Reading an antibody interface on an Lrp/AsnC-family regulator, one variant at a time

The target is a transcriptional regulator of the Lrp/AsnC family from Streptomyces, and the chain shown may be only one domain of it. The binder is an antibody Fv, a VH paired with a VL. Every structure here is a model, and every change in binding is a computed prediction that no experiment has checked.

Target sequence: MIRGYTAVIEDSRAGMLQAFIEIRLLGATDSDEIEGIAESIPEIEESHSIAGTSDALLKLRVRDVKHLQQVINAVRRTGKVEGTKTFIIMNTWTRATARAGTP

Starting design, VH then VL: VH: EVQLVESGGGLVQPGGSLRLSCVASGLTSDWYQMSWVRQAPGKGLEWVSAIIMESGTTYYSDSVKGRFTISRDSSMNTLYLQMDSLRVEDTAVYFCARGWVNDLFGVPLLPLDFYYWGQGTLVTVSS VL: QSVVTQPPSVSAAPGQKVTISCSGGSFGDDGNEVSWYQQLPGTAPKLLIYDNDERASGIPDRFSGSKSGTSATLDITGLQTGDEADYYCGTWDNSLNEGVFGGGTKLTVL

Co-folded model of the target and the binder:
């Protein structure tokens, strides 16, 4: 429901928002354009080239929903992307690797 | 490059029906919207209907709701507008147009940024 | 019911600047972005500006857009006779769930 998404976003704002943007490149746009898109937008922390119906998954960090919309518009402004799907990261679990100084 | 070609316009009496087609070429995905936009002779632009090509979700202006049906074929290469119960005020050039869609948390947002337009097809509704 | 309003006409001499206004409640503080279109006689509309102030591909920088509150503007500098056209603003109206265009502005270059 359109009217429900604002409430969900506000409930998840325990700090900075993290999100994924799934993208598909326009036509014959080369896949190395993905790195260029990510480099041009400082809020993007990671870019992942993926196989399937989409070309990449971009991970980003923003202050709030307005800032997220600005990043989405920046992706559109590159002129290299047909459209986006955006996902808010509600929680992250990471398997710990050995810590520095731990044998 | 994307190219759009409309067809199916013509002369019809009030209460009649027409089906417009828009054939698109140069598409590589379905993450976009297609819209019908009309322009009555000597008048401004009026948005009529949209469909999100991936999901098939449809939107209609109140002026046509219940009378017009937007659809797409299974290949997603062709957009249709079925127009029933036509009225004199439906007389216009009908354009198909392609725009961007942003799916925000499963909610589609449809900016009115039509990068690609067809040349239009004329529908005349008169007795 | 959202209304998007434009002046019906504007005019200016070649080389001058013209500003075309667009107002509507649908693009206030929480509203959507505004786009601008040029329509030459007998042709399909052409996207000039999207996202309030971004030029579409191939549009010269003498065309510029802005939005503040419920008002948006299209500025055209260095007017040329080829700029004579109808100009439309458009936006998505969240309350109606519809696209909405302004009534259009006829630009005459005198």
């Amino acid at each position: 429901m359109i009217r429900g998404y604002t409430a969900v976003i506000e409930d998840s704002r325990a700090g900075m928002l993290q999100a994924f943007i799934e993208i598909r490149l326009l036509g014959a746009t080369d896949s190395d354009e993905i790195e260029g898109i990510a480099e041009s937008i400082p809020e993007i922390e990671e870019s992942h080239s993926i196989a399937g119906t989409s070309d990449a998954l971009l991970k980003l960090r923003v202050r709030d929903v307005k800032h997220l919309q600005q990043v989405i518009n920046a992706v559109r402004r590159t002129g290299k992307v047909e459209g986006t799907k955006t996902f808010i990261i509600m929680n992250t679990w990471t398997r710990a690797t050995a810590r520095a100084g731990t044998p | 490059e994307v190219q759009l070609v409309e067809s199916g316009g013509g002369l019809v009496q009030p209460g009649g029906s027409l089906r417009l087609s828009c054939v698109a070429s140069g598409l590589t995905s379905d993450w976009y919207q297609m819209s019908w936009v009309r322009q009555a002779p000597g008048k401004g632009l009026e948005w009529v209907s949209a469909i999100i090509m991936e999901s098939g979700t449809t939107y209609y202006s109140d002026s046509v709701k219940g009378r017009f049906t937007i659809s797409r074929d299974s290949s997603m290469n062709t957009l249709y507008l079925q127009m029933d119960s036509l009225r004199v005020e439906d007389t216009a050039v009908y354009f198909c147009a392609r725009g961007w869609v942003n799916d925000l948390f499963g909610v589609p947002l449809l900016p009115l940024d039509f990068y690609y337009w067809g040349q239009g097809t004329l529908v005349t509704v008169s007795s | 019911q959202s209304v998007v309003t434009q002046p019906p006409s504007v005019s200016a001499a070649p080389g001058q600047k013209v500003t075309i206004s667009c107002s509507g409640g649908s693009f206030g503080d929480d509203g959507n972005e505004v786009s601008w279109y040029q329509q030459l006689p007998g042709t399909a509309p052409k996207l000039l500006i999207y996202d309030n102030d971004e030029r579409a591909s191939g549009i010269p920088d003498r065309f510029s857009g802005s939005k503040s509150g419920t008002s948006a503007t299209l500025d055209i500098t260095g007017l040329q006779t080829g700029d004579e056209a109808d100009y439309y603003c458009g936006t998505w109206d969240n309350s109606l769930n519809e696209g909405v265009f302004g009534g259009g502005t006829k630009l005459t270059v005198l």

Residues are numbered sequentially along each chain as shown, not by an antibody scheme. In the model of the starting design, VH does most of the work. Its third CDR lies along the target strand Thr84 to Ile88, where Asp103 and Phe105 form backbone hydrogen bonds. Trp100 packs over the target's Ile72, Arg76 and Glu82 to Thr84. Around this core sit charge pairs: VH Asp30 with Arg24, VH Glu54 with Lys85, VH Arg98 with Glu82, and VH Asp113 with Arg76. VL adds Asp51 and Glu54, which face the target's Arg76 and Arg77.

Each variant below is compared with the template, meaning the best design so far. A variant predicted to bind better becomes the new template; otherwise the template stays.

What consequence do the swaps VH Glu54Ile, VH Asp103Thr and VL Glu33Asp have for binding? Binding is predicted to become much weaker, so the template stays. In the template, VH Glu54 in CDR-H2 pairs with the target's Lys85, and Asp103 packs on that same lysine. The variant's own contacts can't be modelled with confidence. A plausible reason is that isoleucine cannot replace the charge pairing, though the three swaps are not separated.

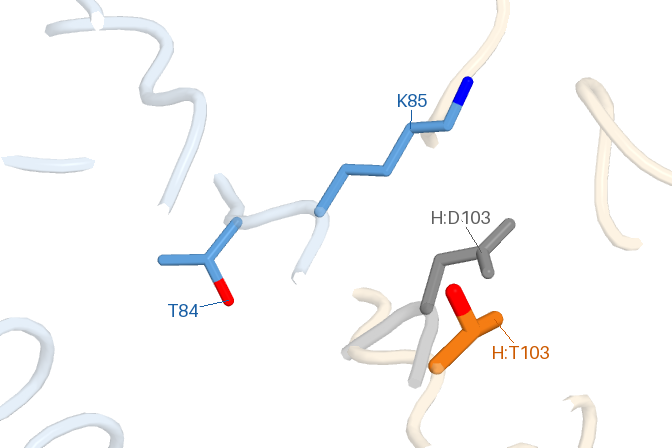
Close-up of VH Asp103Thr near the target's Thr84 and Lys85, with the old side chain in gray, the new one in orange and the target in blue. These views use one predicted model apiece and draw its polar contacts as dashes; the discussion ignores those that don't recur across predictions.

Do VH Trp100Phe and VH Phe105Gln together strengthen how the binder holds onto the target? No, binding is predicted to get weaker, and the template is kept. Trp100 packs broadly and hydrogen-bonds to the backbone of Glu82, while Phe105 packs on Leu68, Thr86, Phe87 and Ile88. Both swaps give up aromatic surface, which may be the cost, but the model does not place the new side chains reliably.

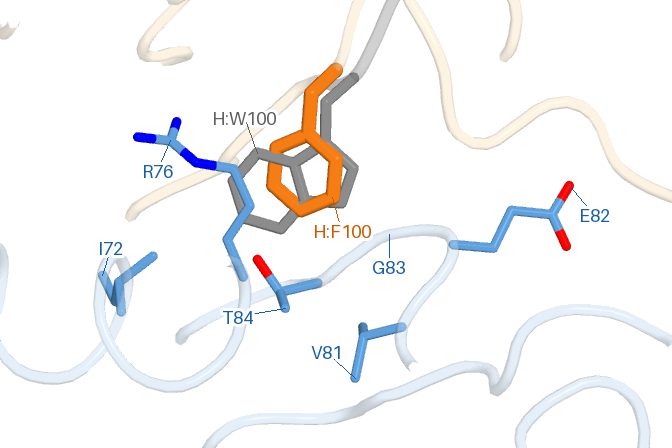
Close-up of VH Trp100Phe with the target's Ile72, Arg76, Val81, Glu82, Gly83 and Thr84.

Would VH Asp103Ile with VH Tyr115Lys tighten or loosen the grip on the target? Neither, by prediction, so the template stays. Ile103 still packs on Lys85 and keeps its backbone bond to Thr86, though not the one to Thr84. Position 115 hardly meets the target with either side chain. Isoleucine is probably tolerated because it can lie against the carbon chain of the lysine.

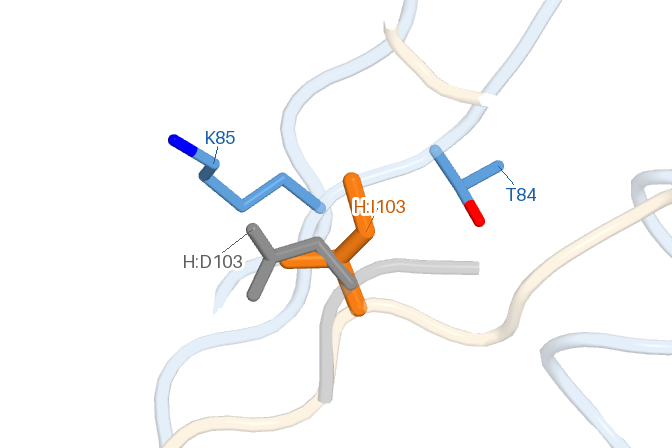
Close-up of VH Asp103Ile with the target's Thr84 and Lys85.

Are VH Asp103Arg, VH Phe105Met and VL Tyr50Asp likely to make the binder stickier toward the target? No, the prediction is less sticky, and the template is unchanged. Asp103 sits on Lys85, so an arginine there probably brings like charges together. The other two swaps may contribute as well, and the modelled pose is too uncertain to apportion the loss.

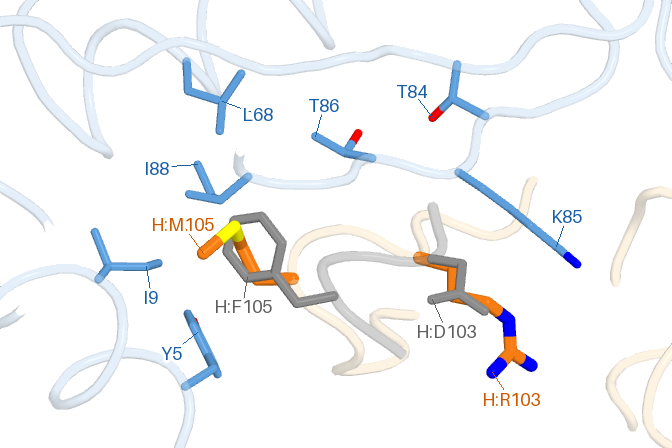
Close-up of VH Phe105Met and VH Asp103Arg, the variant laid onto the earlier design's pose, with target residues including Leu68, Thr84, Lys85, Thr86 and Ile88.

Does binding survive VH Asn102Asp and VH Pro111Glu intact? No, it is predicted to weaken, and neither swap is carried forward. Asn102 packs on the target's Ile72 and hydrogen-bonds to Thr84; Pro111 packs on Arg76. Two new acids near an arginine might be expected to help, so charge alone does not account for this result, and no dependable new contacts are modelled.

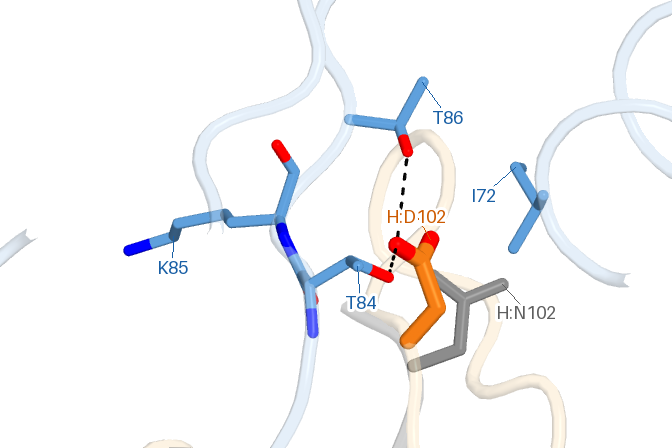
Close-up of VH Asn102Asp with the target's Ile72, Thr84, Lys85 and Thr86.

Can you say whether the variant with VH Asp30Leu, VL Asp53Tyr and VL Glu54Leu is better than, worse than or the same as the template? Worse, and by a wide margin in the prediction; the template stays. VH Asp30 pairs with the target's Arg24 and VL Glu54 with Arg77, and leucine can do neither. Losing those charge pairs is the likely reason, although the swaps were made together.

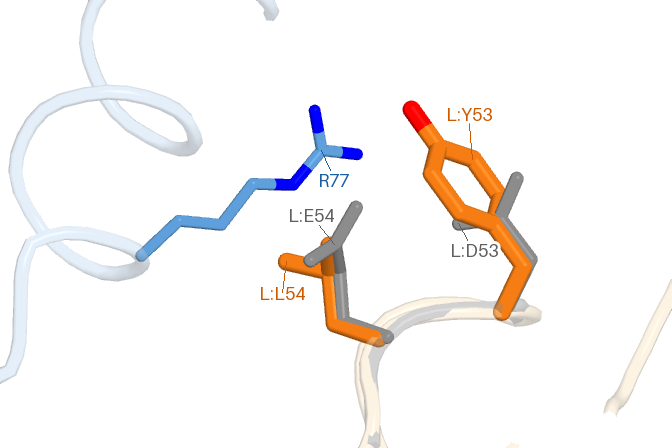
Close-up of VL Glu54Leu and VL Asp53Tyr, the variant laid onto the earlier design's pose, with the target's Arg77.

What consequence do VH Phe105Gln, VH Pro111Glu and VL Glu54Trp have? Binding is predicted to become stronger, and this variant is the new template. Gln105 keeps the backbone bond to Thr86, and its side chain adds a hydrogen bond to the backbone of Ile88. VL Trp54 trades a salt bridge for packing on Arg77, while Glu111 only grazes Asn73. Glutamine's polarity probably suits the exposed strand backbone, but the gain belongs to the three swaps jointly.

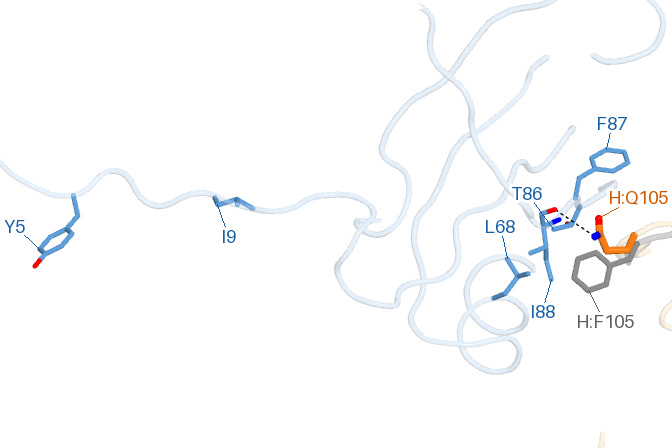
Close-up of VH Phe105Gln with target residues including Leu68, Thr86, Phe87 and Ile88.

Do VH Trp31Tyr, VH Gln105Asn and VL Asn97Ser strengthen the hold on the target? No, the computed binding gets weaker, so the template stands. Tyr31, in CDR-H1, loses the packing Trp31 had on Glu22, Ile23 and Ser54, and Asn105 no longer packs on Phe87. VL position 97 has no steady contact before or after. Smaller side chains covering less of the target are a reasonable explanation.

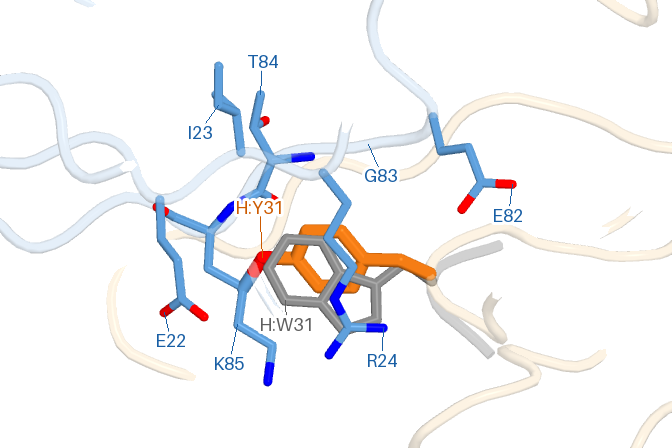
Close-up of VH Trp31Tyr with the target's Glu22, Ile23, Arg24, Glu82, Gly83, Thr84 and Lys85.

Would VH Asn102Lys, VH Asp103Arg and VL Asp51Gly tighten or loosen the grip? Loosen it greatly, by prediction, and the template is kept. VL Asp51 pairs with the target's Arg77 and hydrogen-bonds to Asn73, and glycine has no side chain to do either. The variant also adds two positive charges beside a target surface rich in lysine and arginine. Repulsion is the likely trouble, though the new pose is not settled.

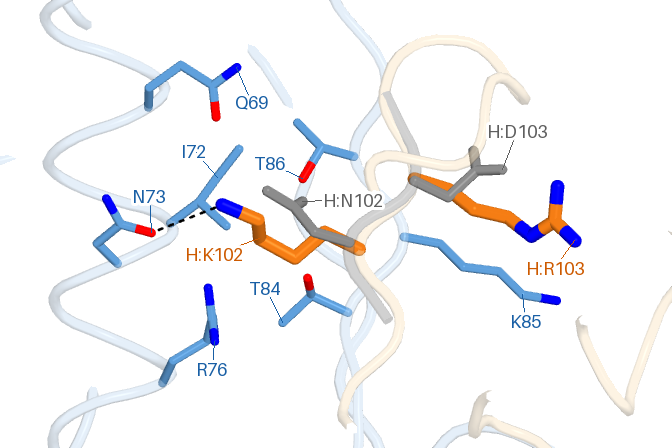
Close-up of VH Asn102Lys and VH Asp103Arg with target residues including Ile72, Arg76, Thr84, Lys85 and Thr86.

Are VH Trp100Phe, VH Asp103Ile and VL Trp54Glu likely to make the binder stickier? No, it is predicted to be less sticky, and the template remains. Phe100 loses packing on Ile72 and Thr84, while Ile103 keeps all of Asp103's contacts. VL Glu54 gains a salt bridge with Arg77, but neighboring VL Asp53 loses its own. Less aromatic cover may be the cost, without showing which swap matters most.

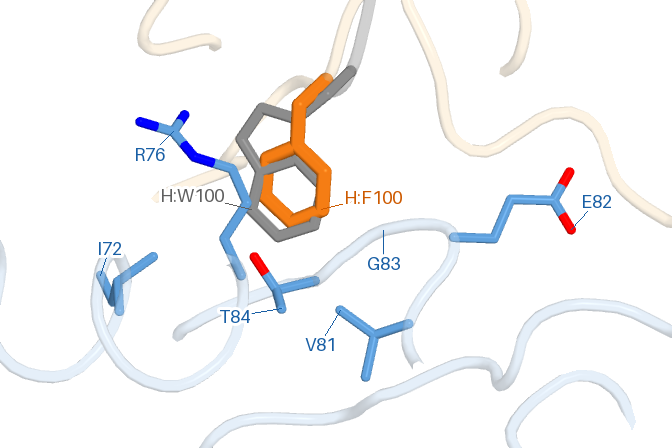
Close-up of VH Trp100Phe, here alongside two other swaps, with the target's Ile72, Arg76, Val81, Glu82, Gly83 and Thr84.

Does binding survive VH Trp100Phe, VH Leu104Tyr and VH Asp113Tyr? No, it is predicted to weaken severely, and the template stays. Tyr104 actually gains packing on Leu68. Asp113, however, gives up its salt bridge with the target's Arg76, and Tyr113 scarcely reaches that residue. The missing negative charge is a likely contributor, alongside the smaller ring at 100.

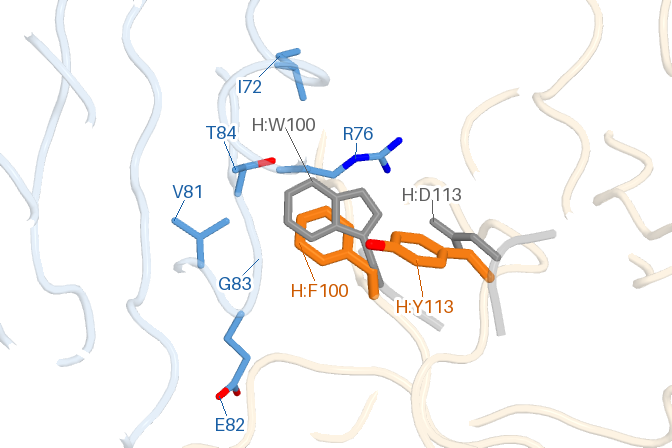
Close-up of VH Trp100Phe and VH Asp113Tyr with the target's Ile72, Arg76, Val81, Glu82, Gly83 and Thr84.

Can you say whether VH Asp113Asn with VL Trp54Tyr is better than, worse than or the same as the template? Worse, according to the prediction, so nothing is carried forward. Asn113 is close to aspartate in size but uncharged, and it loses its steady contact with Arg76. VL Tyr54 still packs on Arg77. The lost charge is therefore the more visible change, though the tyrosine cannot be cleared.

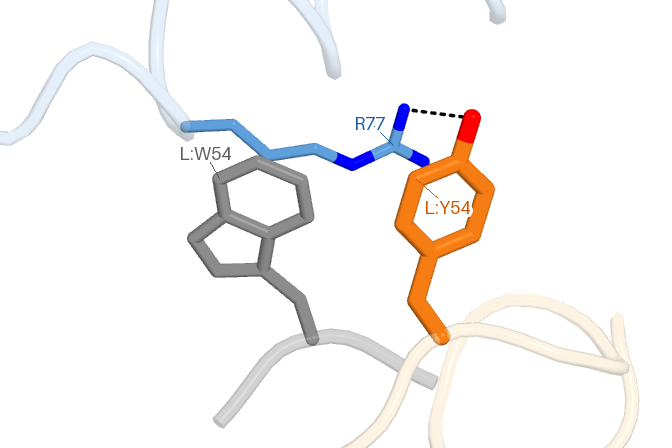
Close-up of VL Trp54Tyr with the target's Arg77.

What consequence do VL Trp54Glu and VL Glu98Thr have? Binding is predicted to become weaker, and the template stays. Position 98 has no steady contact with either side chain, so suspicion falls on position 54. Glu54 forms a salt bridge with the target's Arg77, but VL Asp53 loses one to the same arginine. The new charge pair probably replaces an old one rather than adding to it, at the price of the tryptophan's aromatic surface.

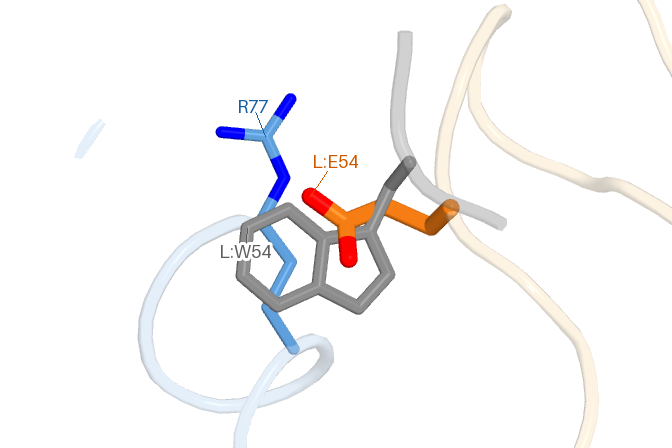
Close-up of VL Trp54Glu with the target's Arg77.

Do VH Trp100Phe and VH Gln105Asn strengthen the hold on the target? No, predicted binding stays roughly where it was, and the template is retained. Phe100 loses packing on Ile72 and Thr84. Asn105 keeps both its backbone bond to Thr86 and its side-chain bond to the backbone of Ile88. Those shared polar bonds may be why the pair is tolerated.

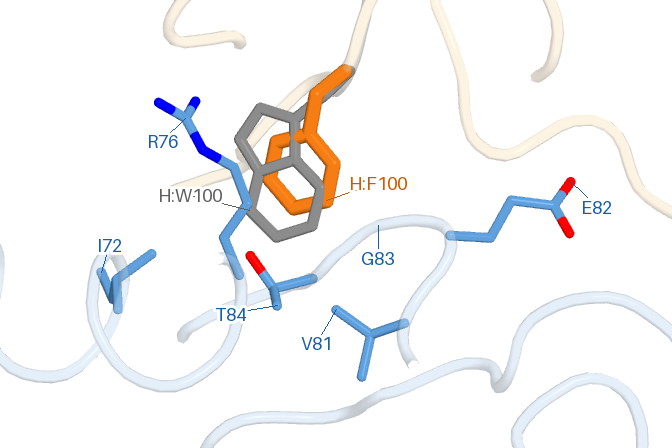
Close-up of VH Trp100Phe, paired with a swap at VH 105, with the target's Ile72, Arg76, Val81, Glu82, Gly83 and Thr84.

Would VH Arg98Leu with VH Asn102Asp tighten or loosen the grip? Tighten it, by prediction, and this variant becomes the template. Asp102 forms a salt bridge with the target's Arg76, packs on Ile72 and still bonds to Thr84. Arg98 was only grazing Glu82, and Leu98 makes no steady contact. The new charge pair is the likely source of the gain, though Arg98Leu is never tested apart from it.

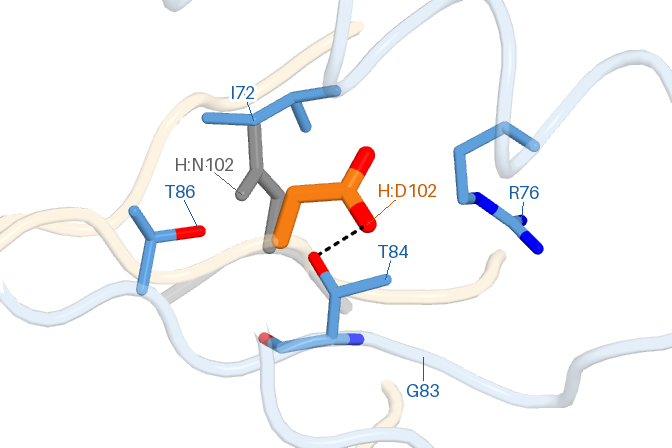
Close-up of VH Asn102Asp with the target's Ile72, Arg76, Gly83, Thr84 and Thr86.

Are VH Trp31Ile and VH Trp100Phe likely to make the binder stickier? No, much less sticky in the prediction, and the template stays. Trp31 spans the target from Glu22 to Arg24 and from Gly83 to Lys85, while Trp100 packs on Leu26, Arg76 and Glu82. Shrinking both at once probably uncovers too much surface, but the variant's own contacts are unclear.

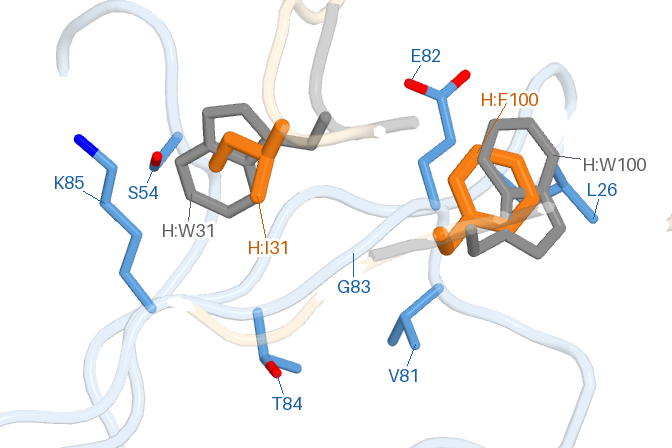
Close-up of VH Trp31Ile and VH Trp100Phe with target residues including Leu26, Glu82, Gly83, Thr84 and Lys85.

Does binding survive VH Trp31Ile and VH Tyr115Lys intact? No, it is predicted to weaken greatly, and the template is kept. Ile31 packs only on Gly83 and Thr84. Elsewhere, VH Asp102 loses its salt bridge with Arg76, and Asp103 stops packing on Lys85. The missing charge pair is a likely part of the cost.

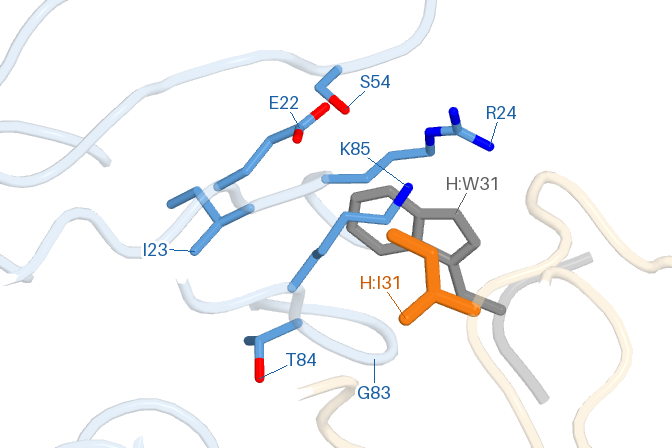
Close-up of VH Trp31Ile with the target's Glu22, Ile23, Arg24, Ser54, Gly83, Thr84 and Lys85.

Can you say whether VH Trp31Ile, VH Asp103Ile and VH Tyr115Lys together are better than, worse than or the same as the template? Better, by prediction, and the variant becomes the template. It differs from the preceding variant only by Asp103Ile, so that swap makes the difference in this setting. Ile103 packs on Lys85 and keeps its backbone bonds to Thr84 and Thr86, and Ile31 now reaches Lys85 too. Two greasy side chains along the lysine's carbon chain may support each other; the contacts do not fully explain so large a reversal.

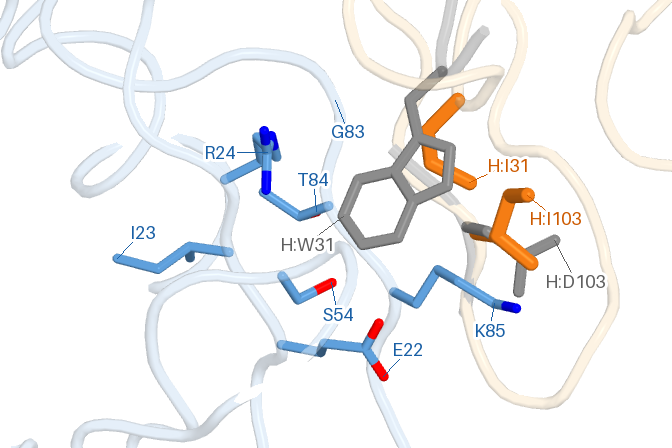
Close-up of VH Trp31Ile and VH Asp103Ile with the target's Glu22, Ile23, Arg24, Ser54, Gly83, Thr84 and Lys85.

That last template is the best design overall, predicted to bind far better than the starting one, with moderate confidence in its modelled interface.

Best design, VH then VL: VH: EVQLVESGGGLVQPGGSLRLSCVASGLTSDIYQMSWVRQAPGKGLEWVSAIIMESGTTYYSDSVKGRFTISRDSSMNTLYLQMDSLRVEDTAVYFCALGWVDILQGVPLLELDFKYWGQGTLVTVSS VL: QSVVTQPPSVSAAPGQKVTISCSGGSFGDDGNEVSWYQQLPGTAPKLLIYDNDWRASGIPDRFSGSKSGTSATLDITGLQTGDEADYYCGTWDNSLNEGVFGGGTKLTVL

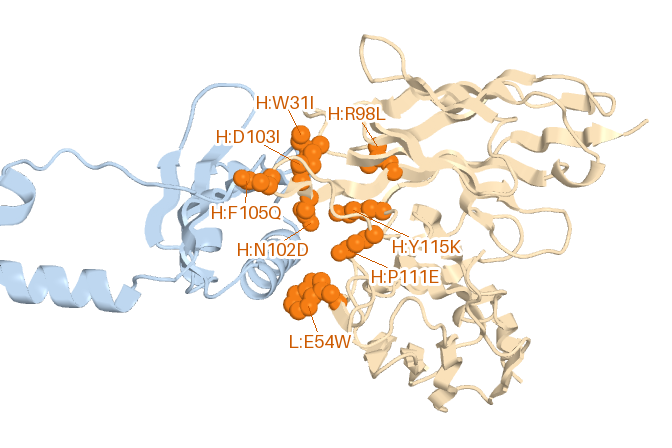
The whole final complex, with the target in pale blue, the binder in pale orange, and the side chains that differ from the starting design as orange spheres.

What does this target want from a binder? The predictions favor a CDR-H3 that runs along the strand Thr84 to Ile88 and keeps its backbone bonds there. At VH 105, a polar side chain that can also bond to the backbone of Ile88 looks useful: glutamine is in the best design, and asparagine passed without loss in one of two variants. At VH 103, isoleucine is the favored choice, but its benefit depends on its partners, since it was neutral in one setting and part of a weaker variant in another. Arginine there appeared only in weaker variants.

The target's Arg76 and Arg77 call for negative charge. Predictions favor keeping aspartate at VH 113 and VL 51, and at VH 102 once the surroundings suit it, because the same swap also featured in a weaker variant. At VL 54, tryptophan over Arg77 is preferred to glutamate, and probably to tyrosine. VH Glu54, facing Lys85, is also worth keeping.

Keep a tryptophan at VH 100: phenylalanine was at best neutral and otherwise came with losses. At VH 31, isoleucine is favored only together with isoleucine at 103. Above all, the predictions advise against adding positive charge next to the target's lysine and arginines, and against removing the acids that face them.